# Mutating a minibinder against a Caudoviricetes short-chain dehydrogenase

Target, a short-chain dehydrogenase from Caudoviricetes: MDYYYNILITGCSSGLGEALFNEVWQHDHLNPFGHYRTEDGDPHALIGDITDSDFPEKLDNHIRENKIDCFINNAGVYEGDIIDTNLGSQIRMLQVVYKYFLENQKGRIININSIAGIYPSANESVYCASKFGLKGFSKSIQLEAVSTGIEITDVYLGGVQTRMTEDRNNYDQLMRVEDVAYQIIDLVNTKSYYVNEVTLRRRNNFNSNHIMYD

Starting minibinder: MSEEEEIYKDLRELRDLAKEVLENMEALREKQKREIKKILHEFYLAGRKMSGETKKIFKRLIFLMAFYVQSPSESDKEAAKEALEELEEIL

Folding the sequences together gives this model.
């Protein structure tokens, strides 16, 4: 069989997105397509800022031209314009992708969310709002997707070892980005079931008298 | 081997792979195409140590070859040949 399963990943310049791209490349019959804010050299990449008003149209053209089978919604920020980036732009992208998959009566969406979308933390109120909001949006469209052939997985991540987290005191306890990418791409494999949500957290092998959600 | 020598070795090896694939695409079996895709990924990772125009040319050829192998088209073939010529000019 010479069919390839085409996976578009947002936010591939570094961190988890880059690791996901690399992981997809290593699987037979999986084909990675990356999204980057600026030109990357790959003529098949999706280029643009997800907050731009024309980005939904760029996304729509790209997924149709490349016959995208799976969308991994990963781009996000911890600072700056958090609500527009992590929630508003994510919803606009997901609406484009869901419409395309609905026309096809098949498709896979994987939303990279955060433990902050389940358990809030002090001093992160805006970030938590964006991640709780994404969860609410995703749960609603999961109900709409019943009997459509569209499958939606929400991935809730604790802390991951990336350049953005390298200065954290607990960095060495955080999850390795490659391990997280491996687990997420494994979710794409078709079985007699699909995973509708999963939570990944750092190991429970550190000394603490309190439960930590990180 | 110096970092510069390693870079030129990678450039030459990608050149040779690209020539072989472009000349023999129709004879490749599906197993061989998957093996080539894996090798191209190894080049992509090796290219992280490169910079400037060399890196851009190297990455462009890698991506064009990867896409051509999995979904052959005349436009990707022609673009890959152009990228190969650019790579040969810096060797």
């Amino acid at each position: 069989m010479d069919y390839y399963y085409n996976i578009l990943i947002t936010g591939c310049s570094s961190g988890l997105g880059e690791a996901l791209f690399n992981e997809v490349w290593q699987h037979d019959h999986l084909n990675p397509f990356g999204h980057y804010r600026t030109e990357d050299g790959d003529p098949h990449a999706l280029i643009g800022d997800i907050t731009d008003s024309d980005f939904p149209e760029k996304l729509d053209n790209h997924i149709r031209e490349n016959k995208i089978d799976c969308f991994i919604n990963n781009a996000g920020v911890y600072e700056g314009d958090i609500i527009d980036t992590n929630l508003g732009s994510q919803i606009r992208m997901l609406q484009v992708v869901y419409k395309y998959f609905l026309e096809n009566q098949k498709g896979r969406i994987i939303n990279i969310n955060s433990i902050a979308g389940i358990y809030p933390s002090a001093n992160e109120s805006v970030y938590c709002a964006s991640k709780f909001g994404l969860k609410g949006f995703s749960k609603s469209i999961q109900l709409e997707a019943v009997s459509t052939g569209i499958e939606i997985t929400d991935v809730y991540l604790g802390g991951v070892q990336t350049r953005m987290t390298e200065d954290r005191n607990n960095y060495d306890q955080l999850m390795r980005v490659e391990d997280v990418a491996y687990q997420i791409i494994d979710l794409v494999n078709t079985k007699s079931y699909y995973v509708n949500e999963v939570t990944l957290r750092r190991r429970n092998n550190f000394n603490s008298n309190h439960i930590m959600y990180d | 081997m110096s970092e510069e020598e390693e870079i030129y070795k990678d450039l030459r090896e990608l050149r040779d792979l690209a020539k072989e694939v472009l000349e023999n695409m129709e004879a490749l079996r599906e197993k061989q195409k998957r093996e080539i895709k894996k090798i191209l990924h190894e080049f992509y990772l090796a290219g992280r140590k490169m910079s400037g125009e060399t890196k851009k040319i190297f990455k462009r050829l890698i991506f064009l070859m990867a896409f051509y192998v999995q979904s052959p088209s005349e436009s990707d073939k022609e673009a890959a040949k152009e990228a190969l010529e650019e790579l040969e000019e810096i060797l």

All structures and binding effects described here were predicted by computation, not measured at the bench.

## L40V+F63N

L40V+F63N was a probable impairment. Binder Phe63 had packed against target Phe21, Trp25, Asp42 and Pro43, while binder Leu40 grazed Trp25. The variant had no reliable modelled pose. Polar asparagine may suit this largely hydrophobic patch poorly, but the mutations were not separated.

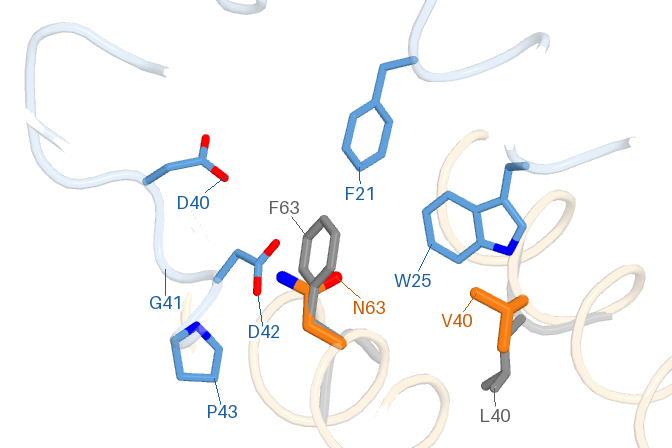
F63N and L40V overlaid on the earlier pose near target Phe21, Trp25 and Pro43, with old side chains gray, new ones orange and target residues blue. In every panel, a dashed line is a polar contact in that particular model; the text goes by what most predictions agree on, which may be fewer bonds.

## F67L

Swapping in F67L left predicted binding about equal. Leucine packed against target His44 as phenylalanine had, suggesting that an aromatic ring was unnecessary. Some contacts elsewhere faded, and the starting design remained the current lead.

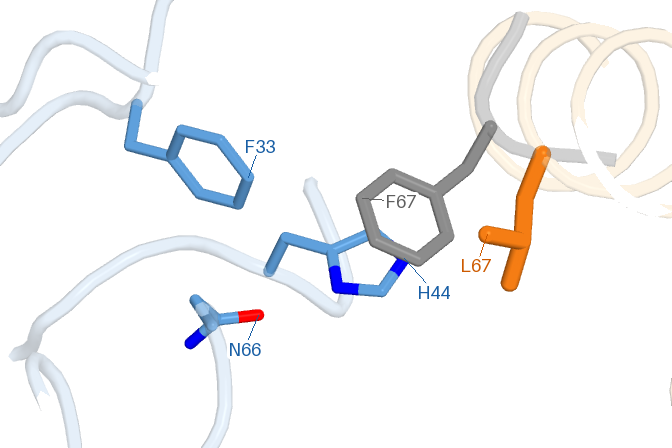
F67L with target Phe33 and His44.

## F63V

F63V was predicted to bind better than the current lead. Valine gave up target Phe21 but still packed against Trp25, Asp42 and Pro43. A smaller nonpolar side chain may fit more comfortably between them. The mutation was carried forward.

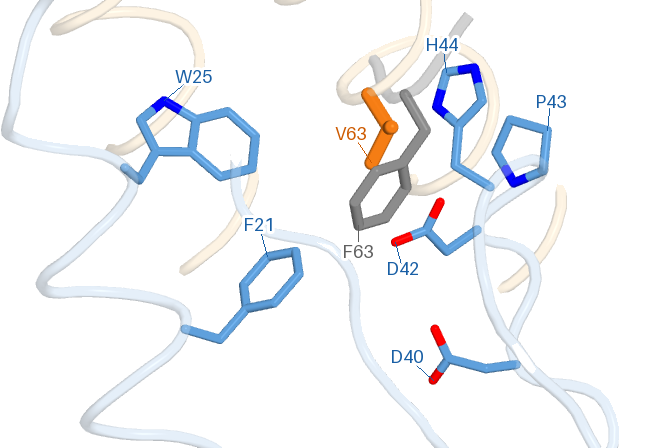
F63V with target Phe21, Trp25, Asp42 and Pro43.

## Q70L

Engineered into the current lead, Q70L loosened modelled binding. Binder Gln70 had packed against target Tyr4 and hydrogen-bonded to Tyr4 and Asn31. Leucine, whose side chain cannot hydrogen-bond, made no lasting contact in this background and was not adopted here.

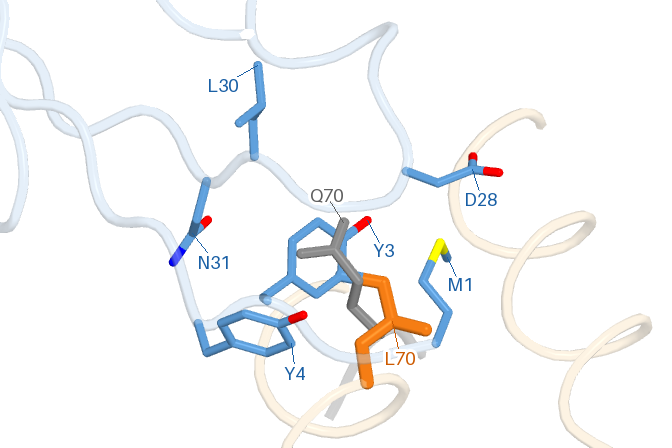
Q70L with target Tyr4 and Asn31.

## V63A

V63A made little predicted difference. Alanine retained target Pro43 but no longer reached Trp25 or Asp42, so bulk at this position seemed dispensable. Valine stayed.

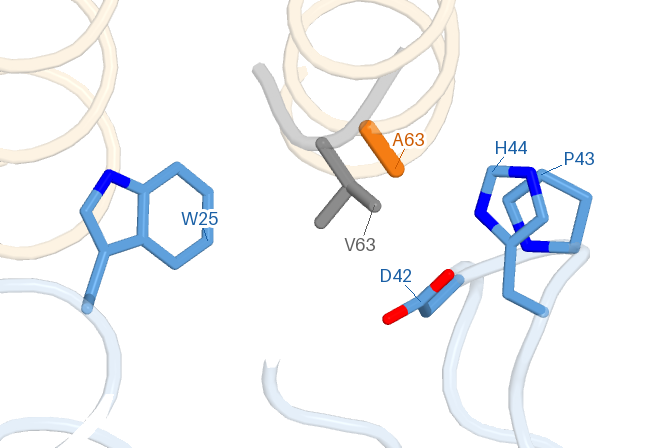
V63A with target Trp25, Asp42 and Pro43.

## R48K

Introducing R48K gave a stronger predicted binder and became part of the current lead. Both positively charged side chains formed a salt bridge with target Glu18, so the contacts did not explain the gain.

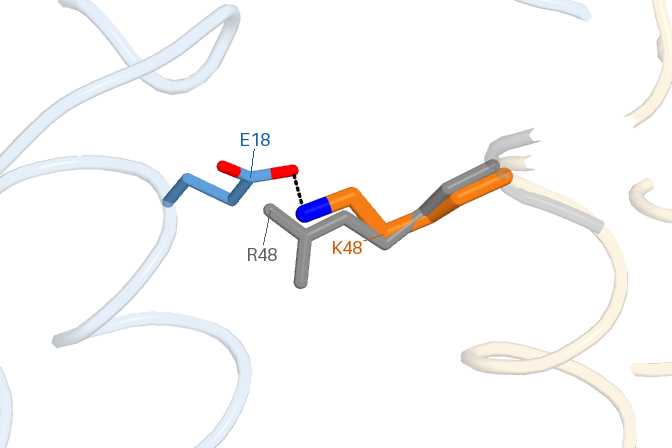
R48K with target Glu18.

## K37R+L64Y+F67D

Predicted binding for K37R+L64Y+F67D surpassed that of the current lead. Binder Arg37 preserved lysine's packing on target Trp25 and its hydrogen bonds to the backbone of His27 and Leu30. Binder Tyr64 packed on target Pro43, as leucine had.

Binder Asp67 exchanged phenylalanine's packing on target Asn31, Phe33 and His44 for a hydrogen bond to His44, and binder Tyr44 gained one to target Asp42. These polar pairings may have helped, though no single mutation could be credited. All three were kept.

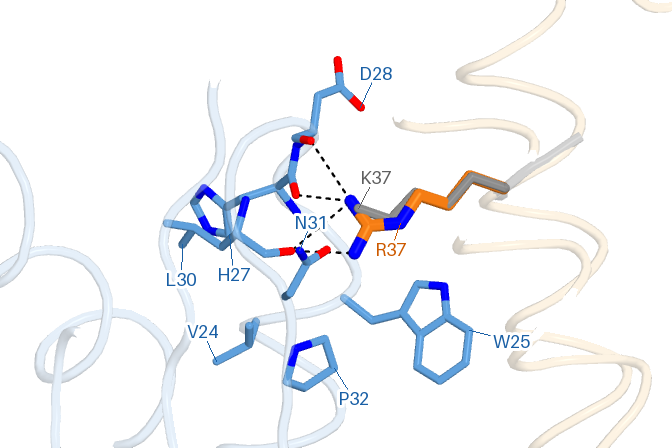
K37R with target Trp25, His27 and Leu30.

## R34Y+R37K+D67E

R34Y+R37K+D67E weakened predicted binding and was discarded. Binder Tyr34 still packed on target Asp28 but, being uncharged, lost arginine's salt bridge. Binder Lys37 no longer packed on target Trp25 and hydrogen-bonded to the backbone of Asp28 instead of His27 and Leu30. Since binder Glu67 kept the bond to target His44, the other two mutations seemed the likelier causes.

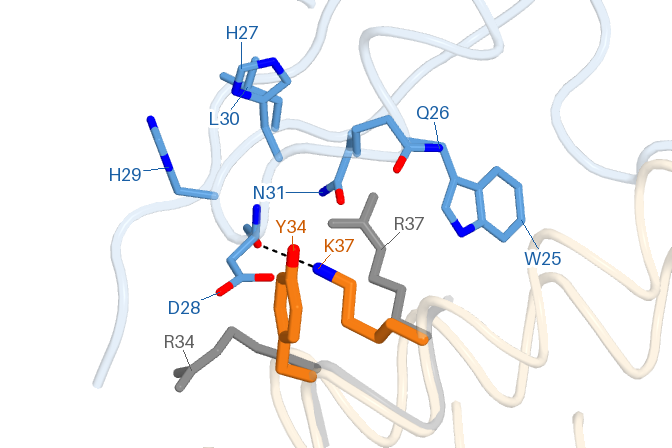
R37K and R34Y with target Trp25, His27, Asp28 and Leu30.

## Y44D+K48R+S71N

Y44D+K48R+S71N was a large predicted impairment and was dropped. Binder Tyr44 had packed against target Phe21, Trp25 and Asp42 while hydrogen-bonding to Asp42. Aspartate only brushed Trp25, and its charge could have repelled Asp42.

Binder Arg48 kept the salt bridge to target Glu18 and added a hydrogen bond to Asn22, although lysine had fared better earlier. Neither residue at binder position 71 made stable contact. Losing the tyrosine was plausibly the main cost.

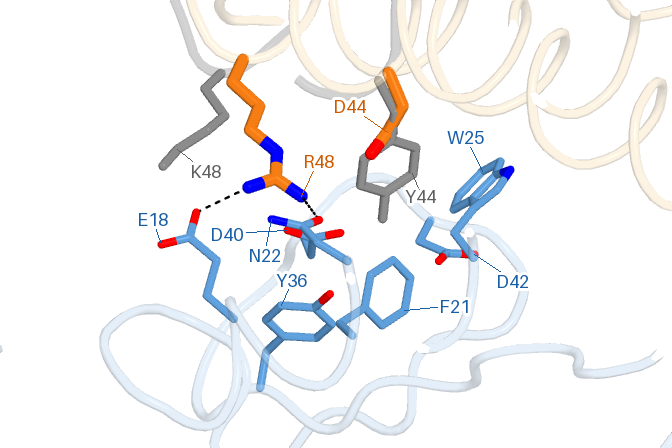
Y44D and K48R with target Glu18, Phe21, Trp25 and Asp42.

## Y44F+K56L

Swapping in Y44F+K56L produced a weaker predicted binder, leaving the current lead unchanged. Binder Phe44 still packed on target Phe21 and Trp25 but, lacking a hydroxyl, lost Asp42. Binder Leu56 extended lysine's contact with target Gly41 to Glu39 and Asp40. The hydroxyl probably mattered, although K56L may also have contributed.

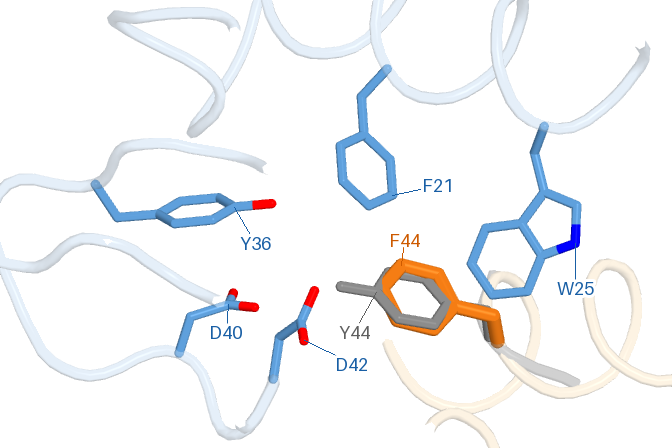
Y44F with target Phe21, Trp25 and Asp42.

## Y44V

Y44V was expected to bind far worse than the current lead. Valine reached target Trp25 but neither Phe21 nor Asp42. This single mutation supported the inference that tyrosine's ring and hydroxyl together suited the site, and tyrosine stayed.

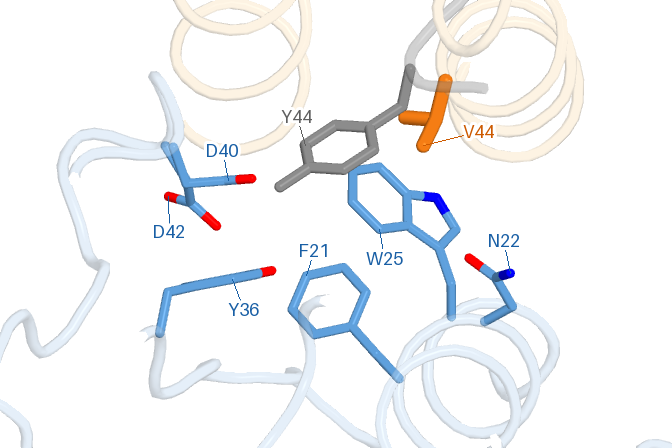
Y44V with target Phe21, Trp25 and Asp42.

## A66P+D67Q

A66P+D67Q sharply loosened predicted binding and was rejected. Binder Ala66 had lightly touched target Trp25, and binder Asp67 had hydrogen-bonded to target His44, but the variant could not be placed with confidence. Proline lacks a backbone amide hydrogen and may have distorted the binder's third helix, although D67Q was not tested alone.

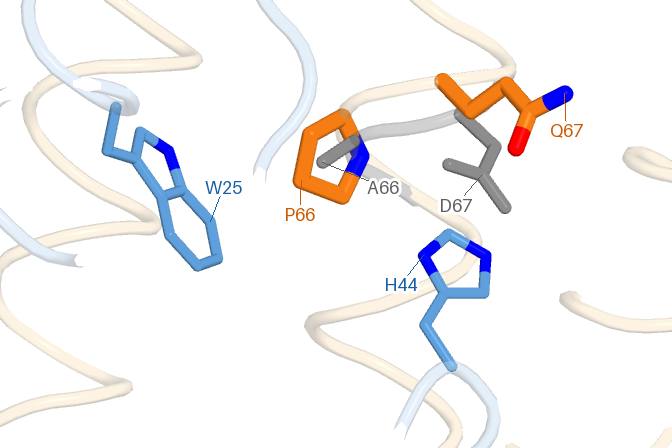
D67Q and A66P overlaid on the earlier pose near target Trp25 and His44.

## K59Y+Q70L

K59Y+Q70L was a probable improvement, and both mutations entered the current lead. Binder Tyr59 gave up lysine's salt bridge to target Asp40 and packed on Gly41 and Asp42. Binder Leu70 lost glutamine's hydrogen bond to target Asn31 but this time packed on both Tyr4 and Asn31. Binder Leu40 and Ala66 also settled against target Trp25.

Because Q70L alone had been unfavorable, either K59Y outweighed its cost or the altered background suited leucine better.

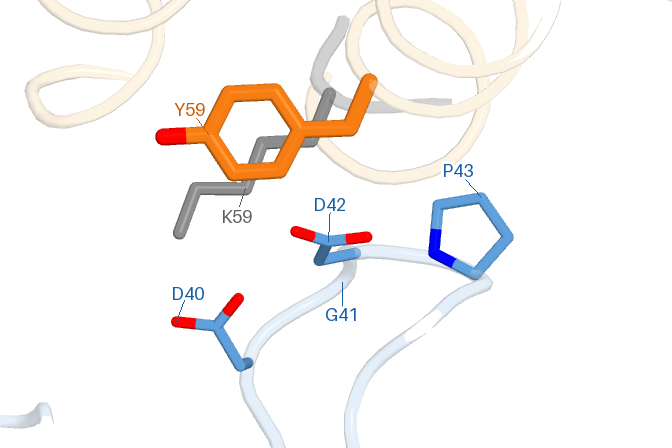
K59Y with target Asp40, Gly41 and Asp42.

## R37Q+Y59F

Introducing R37Q+Y59F gave a much weaker predicted binder, which was set aside. Binder Phe59 kept tyrosine's contacts with target Gly41 and Asp42. Binder Gln37, shorter than arginine and uncharged, had a hydrogen bond to target Trp25 but lost the packing on it and the bond to the Leu30 backbone. Binder Leu40 and Ala66 also slipped off Trp25. The pattern implicated R37Q without isolating it.

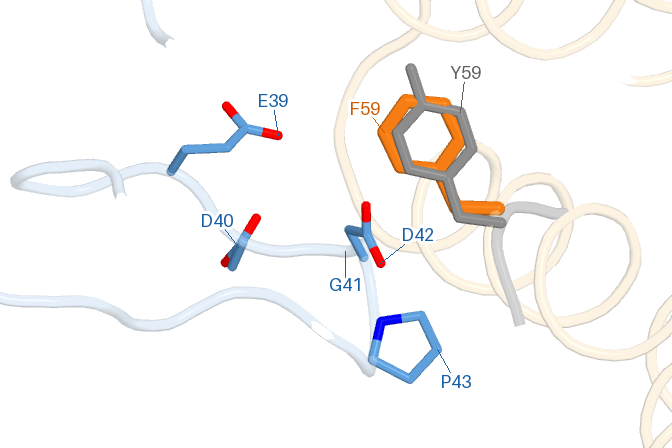
Y59F with target Gly41 and Asp42.

## L40V+Y64A

Predicted binding for L40V+Y64A fell far below that of the current lead, so neither was kept. Binder Val40 still packed on target Trp25, but binder Ala64 lost tyrosine's contact with target Pro43, as did binder Arg60. Uncovering Pro43 was a plausible cause, though L40V, present in both poorly faring variants that tested it, could share the blame.

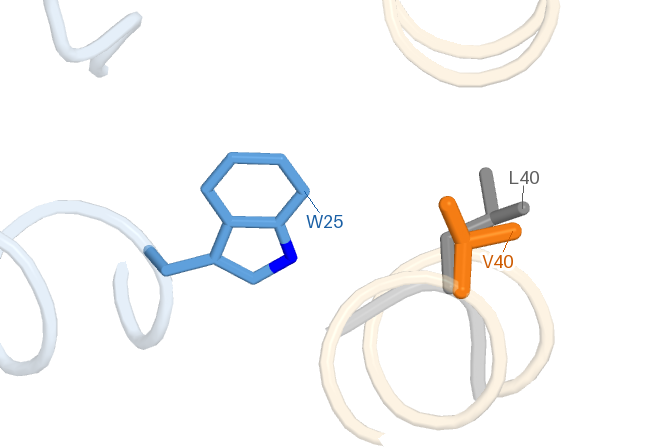
L40V with target Trp25.

## F43L+S75E

F43L+S75E roughly preserved predicted binding and was not adopted. Neither binder position touched the target consistently before or after mutation, which probably explained the tolerance.

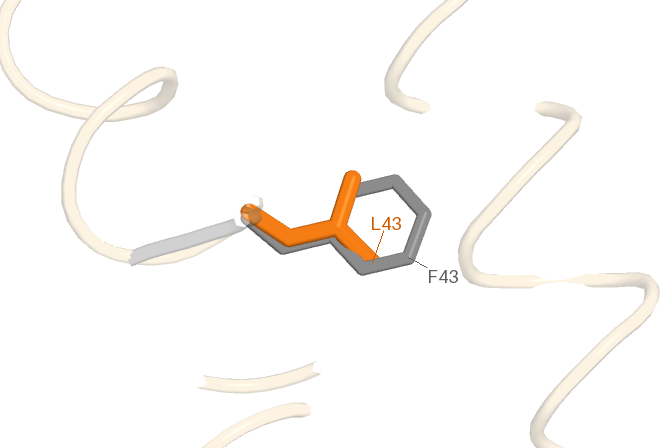
F43L, with no target residue close enough to be drawn.

## The final design

The best design combined K37R+R48K+K59Y+F63V+L64Y+F67D+Q70L. It was predicted to bind far better than the starting design, with a confidently modelled interface.

Final sequence: MSEEEEIYKDLRELRDLAKEVLENMEALREKQKREIRKILHEFYLAGKKMSGETKKIFYRLIVYMADYVLSPSESDKEAAKEALEELEEIL

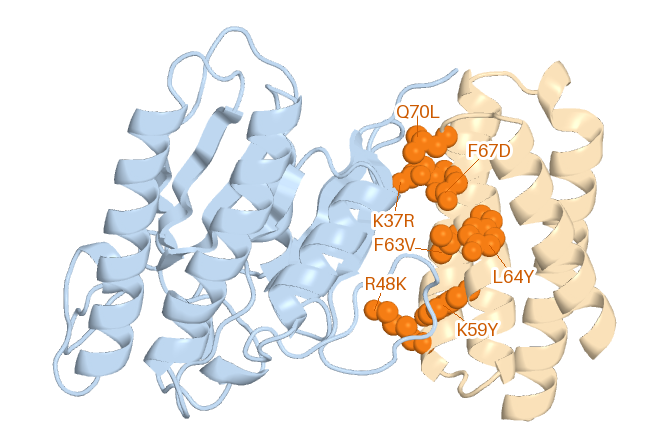
The final complex, with the target pale blue, the binder pale orange and side chains that differ from the start as orange spheres.

## What the target wants

The predictions favored surrounding target Trp25 with binder Arg37, Leu40, His41, Tyr44, Ile62 and Ala66. Tyrosine at binder position 44 had the clearest support, combining ring packing on target Phe21 and Trp25 with a hydrogen bond to Asp42. Position 37 appeared to need a long, basic side chain that reached the target backbone, while binder His41, never mutated, hydrogen-bonded to target Asn22 and Gln26.

Along the target loop from Gly41 to His44, the favored binder had a small nonpolar residue at 63, tyrosines at 59 and 64, and a hydrogen-bonding aspartate at 67, though the last three arrived only in combinations. At the edges, binder Arg34 and Lys48 complemented target Asp28 and Glu18. Binder Leu70 packed on target Tyr4 and Asn31 only in the later background.

The predictions argued against replacing binder Tyr44 and, less directly, against glutamine at 37, asparagine at 63, proline at 66, shrinking positions 40 and 64 together, or removing the charge at 34.